# Nanobody recognition of a Corallococcus DUF985 domain-containing protein

Target sequence: MVEELVRRLDLKPHPEGGYYRETYRAAFQVQTLRGRRSAGTAIYYLLQRGEFSAWHRVVGADELWLFHDGEPMALHLVHEDGRLESPVLGRDVTQGHQPQVLVPAGVLQAAEPLGAYTLVGCTVSPGFEFADFELPEAEAMVARHPAHEALLRRFAKAGPR

Starting nanobody, numbered sequentially: QVQLQESGGGLVQPGGSLRLSCAASGRTDGIIYMSWFRQAPGKEREFVAVAYWIGDATFYADSVQGRFTVSRDDAKNTVYLQMNSLKPEDTAVYYCAILQRVEESTYKEYWGQGTQVTVSA

All structures and changes in binding were predicted by computer, and none was measured in the laboratory.

## Round 1: F59T+Y107M

With F59T+Y107M, predicted affinity for the target worsened sharply, and the starting design remained the reference. In the binder, Phe59 of CDR2 had rested against target Glu112 and Leu114, and Tyr107 of CDR3 against target Glu85 and Ser86. Without the two rings, no reliable binding pose emerged, though neither swap could be blamed individually.

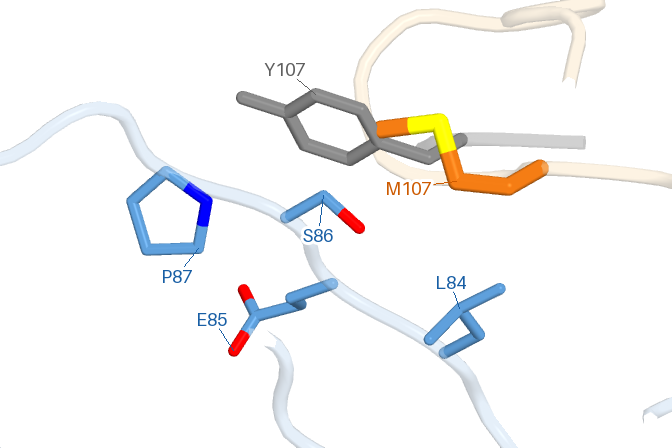
Y107M beside target Glu85 and Ser86, with the old side chain gray, the new one orange and target residues blue. In every panel, a dashed line is a polar contact in that particular model; only those that persist from model to model count as bonds in the text.

## Round 2: Y52R

In the modelled complex, the Y52R variant bound far less favorably than the reference and was dropped. Binder Tyr52, in CDR2, had lain against target Ala74, Glu112 and Leu114, hydrogen bonding to His76 and Glu112. The variant could not be placed with confidence. Despite the nearby glutamate, this partly nonpolar patch may accommodate a long, charged side chain poorly.

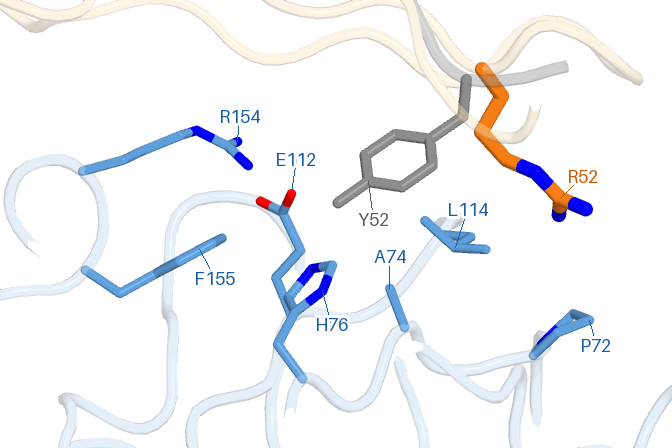
Y52R laid onto the earlier pose, among target Ala74, His76, Glu112 and Leu114.

## Round 3: Y52S+L99Y+Y107L

Here Y52S+L99Y+Y107L greatly lowered predicted binding, so the reference stood. The binder lost two contacting tyrosines and gained a bulky ring at CDR3 position 99, where leucine had only grazed target His76, Leu84 and Ser86. The resulting pose was too uncertain to interpret.

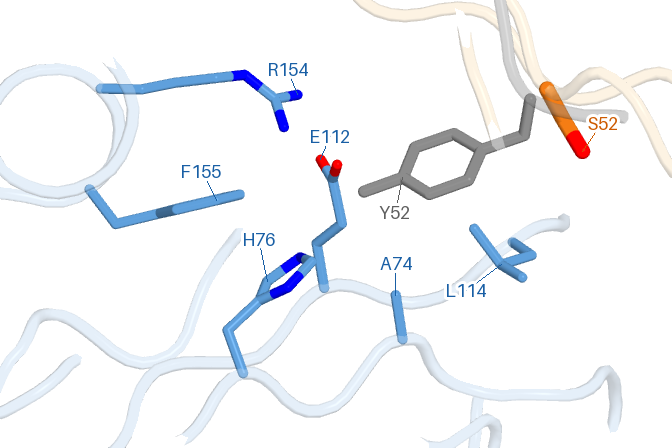
Y52S superimposed on the earlier pose, near target Ala74, His76, Glu112 and Leu114.

## Round 4: G55E

With G55E, computed affinity improved greatly, and the variant became the reference. Binder Gly55, in CDR2, had scarcely reached target Leu114. Glutamate packed against target Pro72 and Leu114 and hydrogen bonded to His97. Its methylene groups and carboxylate apparently suited this mixed surface well enough to outweigh repulsion from target Glu71.

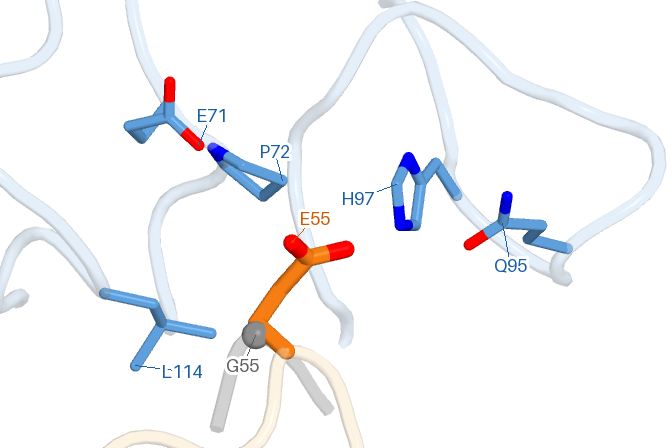
G55E among target Glu71, Pro72, His97 and Leu114.

## Round 5: E109V

In simulation, the E109V variant bound much less favorably than the reference and was discarded. Binder Glu109, in CDR3, had brushed target Ala147, His148 and Leu151, whereas valine only skimmed target Leu84. Such faint contacts did not explain so large a loss.

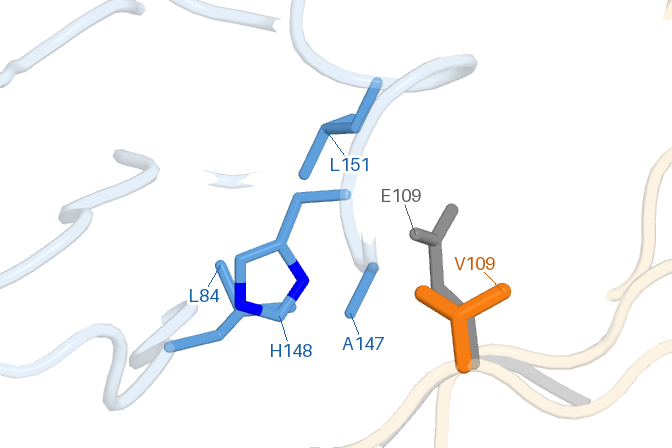
E109V near target Leu84, Ala147, His148 and Leu151.

## Round 6: Y107L

On its own, Y107L steeply lowered predicted binding and was not kept. Leucine still lay along target Leu84, Glu85 and Ser86, but the backbone-to-backbone hydrogen bond with Leu84 vanished. Binder Ser105 also lost its backbone hydrogen bond to target Arg83, and binder Glu55 its contact with target Pro72. These losses probably outweighed gains elsewhere, including a salt bridge from binder Arg45 to target Glu149.

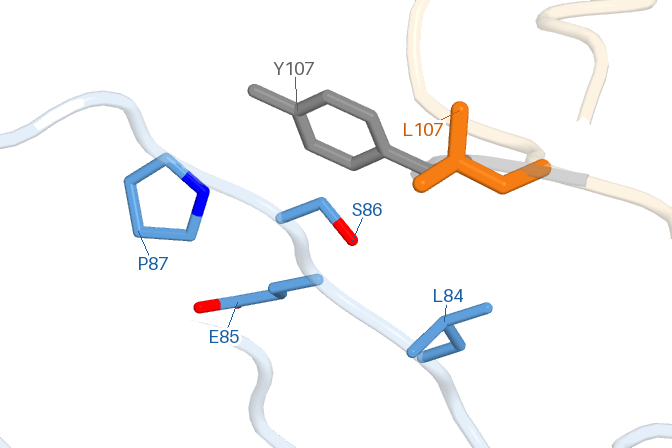
Y107L alongside target Leu84, Glu85 and Ser86.

## Round 7: T58E+Y107S

With T58E+Y107S, predicted affinity improved, and both swaps entered the reference. Binder Glu58, in CDR2, retained threonine's backbone hydrogen bond to target Arg49. Binder Ser107 gave up packing against target Glu85 and Ser86 but, unlike leucine, preserved the backbone bond with Leu84, while binder Thr106 settled against target Arg83. Backbone pairing thus seemed more important than the ring at 107, although the two swaps' contributions were not separated.

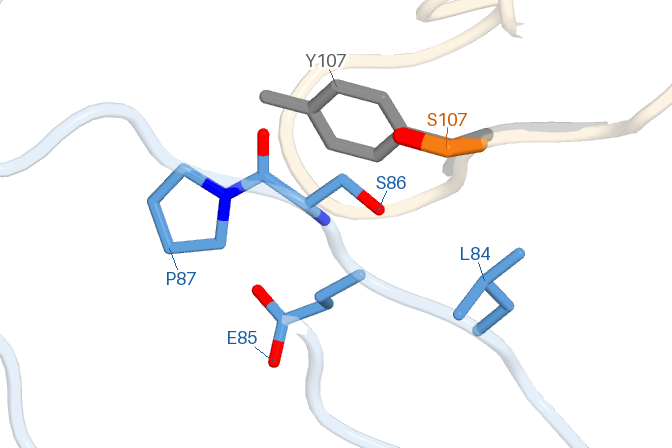
Y107S alongside target Leu84, Glu85 and Ser86.

## Round 8: S105E

In the modelled complex, the S105E variant bound about as favorably as the reference, which was retained. This CDR3 position kept its backbone hydrogen bond to target Arg83 and its packing against target Glu85. Losing serine's additional bond to Arg83 and bringing a negative charge near Glu85 carried no evident net cost.

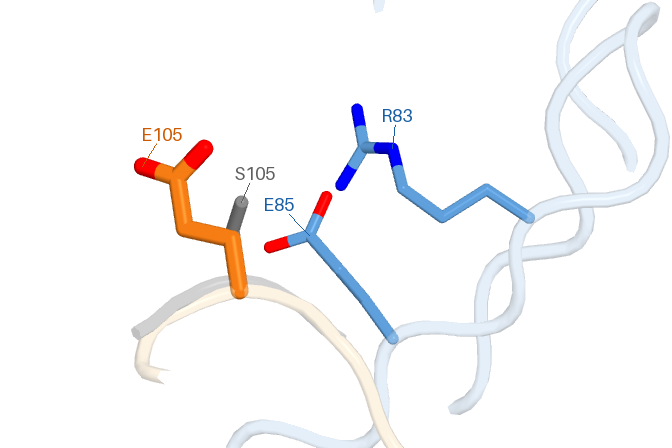
S105E beside target Arg83 and Glu85.

## Round 9: Y52V

Here Y52V kept predicted binding roughly steady and was not adopted. Valine still touched target Leu114 but lost Ala74 and Glu112, and binder Ile54, Glu55 and Ala57 each lost some packing. Meanwhile, binder Tyr33 formed hydrogen bonds to target His76 and Glu112, possibly standing in for the missing tyrosine.

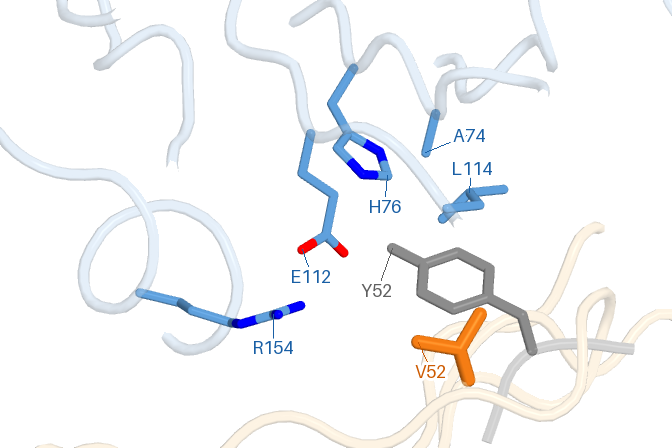
Y52V among target Ala74, His76, Glu112 and Leu114.

## Round 10: Y52Q+E109R

With Y52Q+E109R, computed affinity fell steeply, leaving the reference unchanged. The pair removed the binder's ring from target Ala74, Glu112 and Leu114 and reversed the charge at binder position 109. No dependable pose resulted. Both positions had already proved sensitive, so either swap could have been responsible.

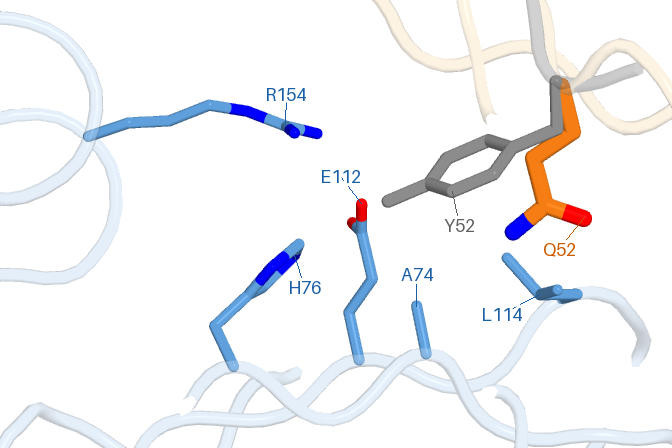
Y52Q laid onto the earlier pose, near target Ala74, Glu112 and Leu114.

## Round 11: F59S+L99Y

In simulation, the F59S+L99Y variant bound far less favorably than the reference and was set aside. Binder Phe59 had spanned target Arg49, Glu112 and Leu114, a surface that serine could hardly cover. Tyrosine at binder position 99 may also have caused crowding, but the variant's placement was too doubtful to tell.

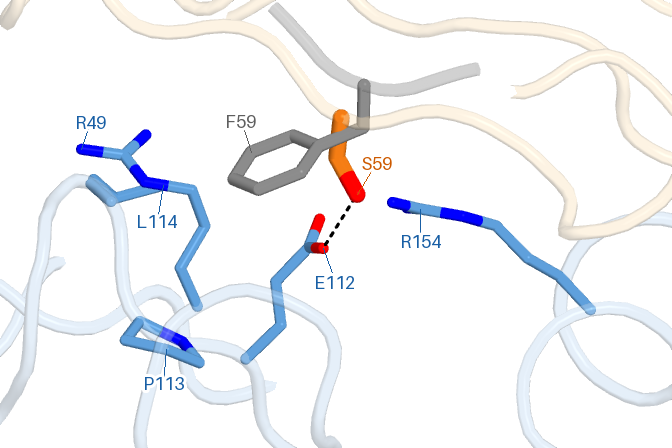
F59S near target Arg49, Glu112 and Leu114.

## Round 12: Y52F+I54L+E55M

Together, Y52F+I54L+E55M sharply lowered predicted binding and were rejected. The binder lost both the hydroxyl that had bonded to target Glu112 and the carboxylate that had bonded to target His97, while the side chain against target Val88 changed its branching. Removing CDR2's polar groups was a plausible cause, with no trustworthy pose to confirm it.

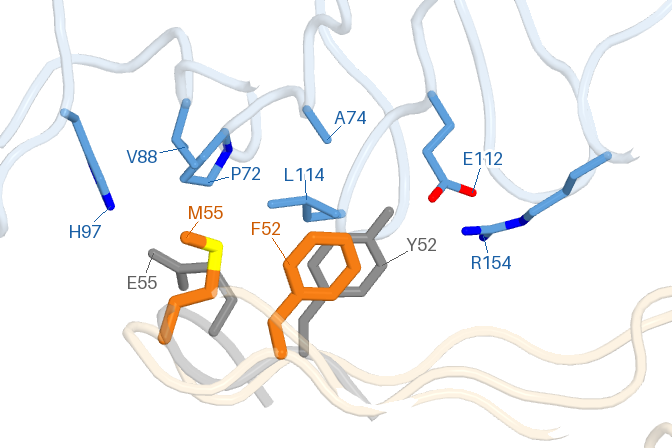
Y52F and E55M among target Pro72, His97, Glu112 and Leu114.

## Round 13: L99I+E109D

With L99I+E109D, expected affinity worsened greatly, and the reference stood. Both swaps were chemically conservative. Binder Leu99 had made only glancing contact with target His76, Leu84 and Ser86, as had binder Glu109 around target Ala147 to Leu151. Yet the variant found no convincing pose, a result these contacts left unexplained.

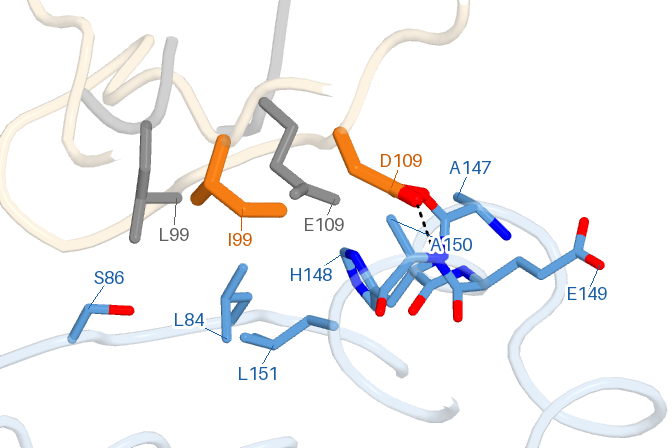
L99I and E109D near target Leu84, Ser86, His148 and Leu151.

## Round 14: E58V

In the modelled complex, the E58V variant bound about as well as the reference, which kept its glutamate. The backbone hydrogen bond to target Arg49 persisted with threonine, glutamate and valine alike, suggesting that the side chain at binder position 58 mattered little.

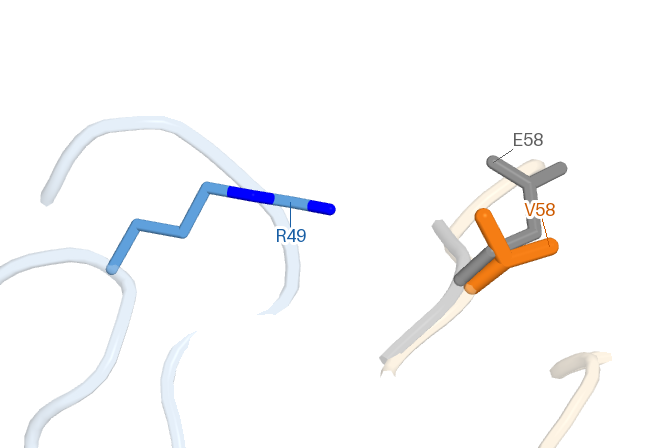
E58V beside target Arg49.

## Round 15: I54V+S105E+T106D

Here I54V+S105E+T106D raised predicted binding and became the reference. Binder Val54 maintained contact with target Val88, and binder Glu105 formed a salt bridge with target Arg83 despite lying near Glu85. Binder Asp106 stayed against Arg83 and added a hydrogen bond to the backbone of target Leu84. Elsewhere, binder Ile32 met target Ser86, while binder Glu44 lost both a salt bridge with target Arg153 and an unfavorable approach to target Glu139. S105E alone had been neutral, so the gain probably required at least one accompanying swap.

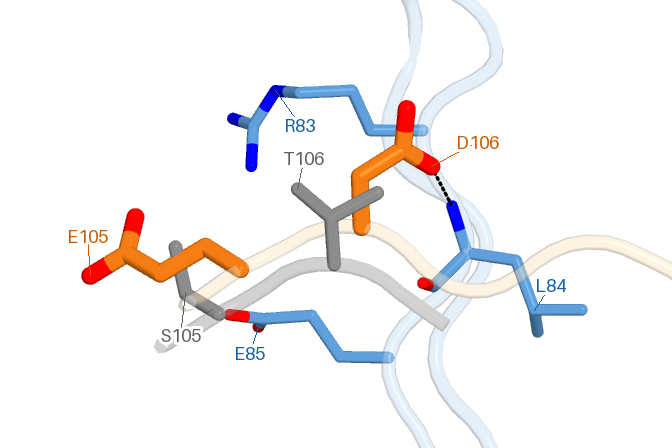
S105E and T106D along target Arg83, Leu84 and Glu85.

## Round 16: I32L+Y52S+E109R

With I32L+Y52S+E109R, predicted affinity dropped far below that of the reference, and the swaps were discarded. They reshaped the binder's CDR1 residue against target Ser86, removed the tyrosine bonded to target Glu112 and reversed a charge near target His148. Without a reliable pose, their effects could not be untangled.

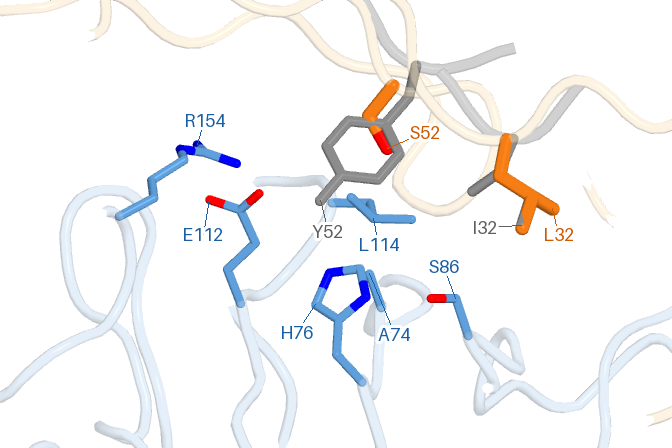
Y52S and I32L overlaid on the earlier pose, near target His76, Ser86, Glu112 and Leu114.

## What the target wants from a binder

The best design came from round 15 and carried I54V+G55E+T58E+S105E+T106D+Y107S. It was predicted to bind far better than the starting nanobody, through a confidently modelled interface.

Final sequence: QVQLQESGGGLVQPGGSLRLSCAASGRTDGIIYMSWFRQAPGKEREFVAVAYWVEDAEFYADSVQGRFTVSRDDAKNTVYLQMNSLKPEDTAVYYCAILQRVEEEDSKEYWGQGTQVTVSA

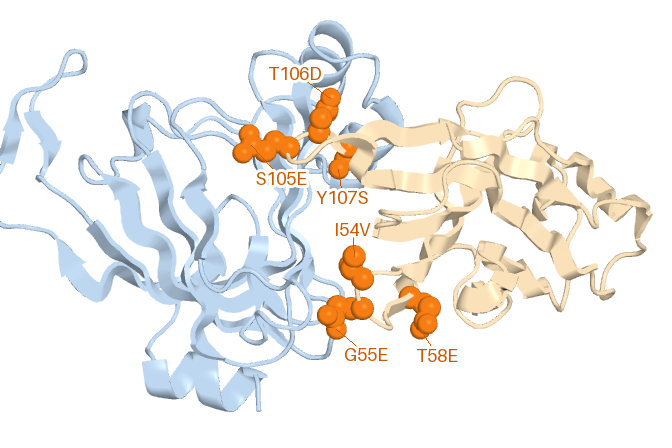
The final complex, with the target pale blue, the binder pale orange and side chains that differ from the start as orange spheres.

In the binder's CDR2, the predictions favored glutamate at 55, reaching target Pro72, His97 and Leu114. This was the only gain traced to a single swap. Binder Tyr52 and Phe59 supplied aromatic packing around target Glu112 and Leu114, although valine was tolerated at 52. Isoleucine or valine at 54 covered target Val88, and position 58 acted through its backbone.

In CDR3, the predictions favored hydrogen bonding along the target's Arg83 to Glu85 strand, with acidic binder residues at 105 and 106 and a residue at 107, such as serine, that preserved backbone pairing with target Leu84. The binder's framework aromatics, never varied, completed the interface: Phe37 and Trp111 lay against target Ala150, and Phe47 against target Arg154.

The predictions argued against arginine at binder position 52, leucine at 107 and valine at 109. Every combination that replaced binder Glu55, Phe59, Leu99 or Glu109 also fared poorly, which favored leaving them intact, even where their contact with the target looked slight.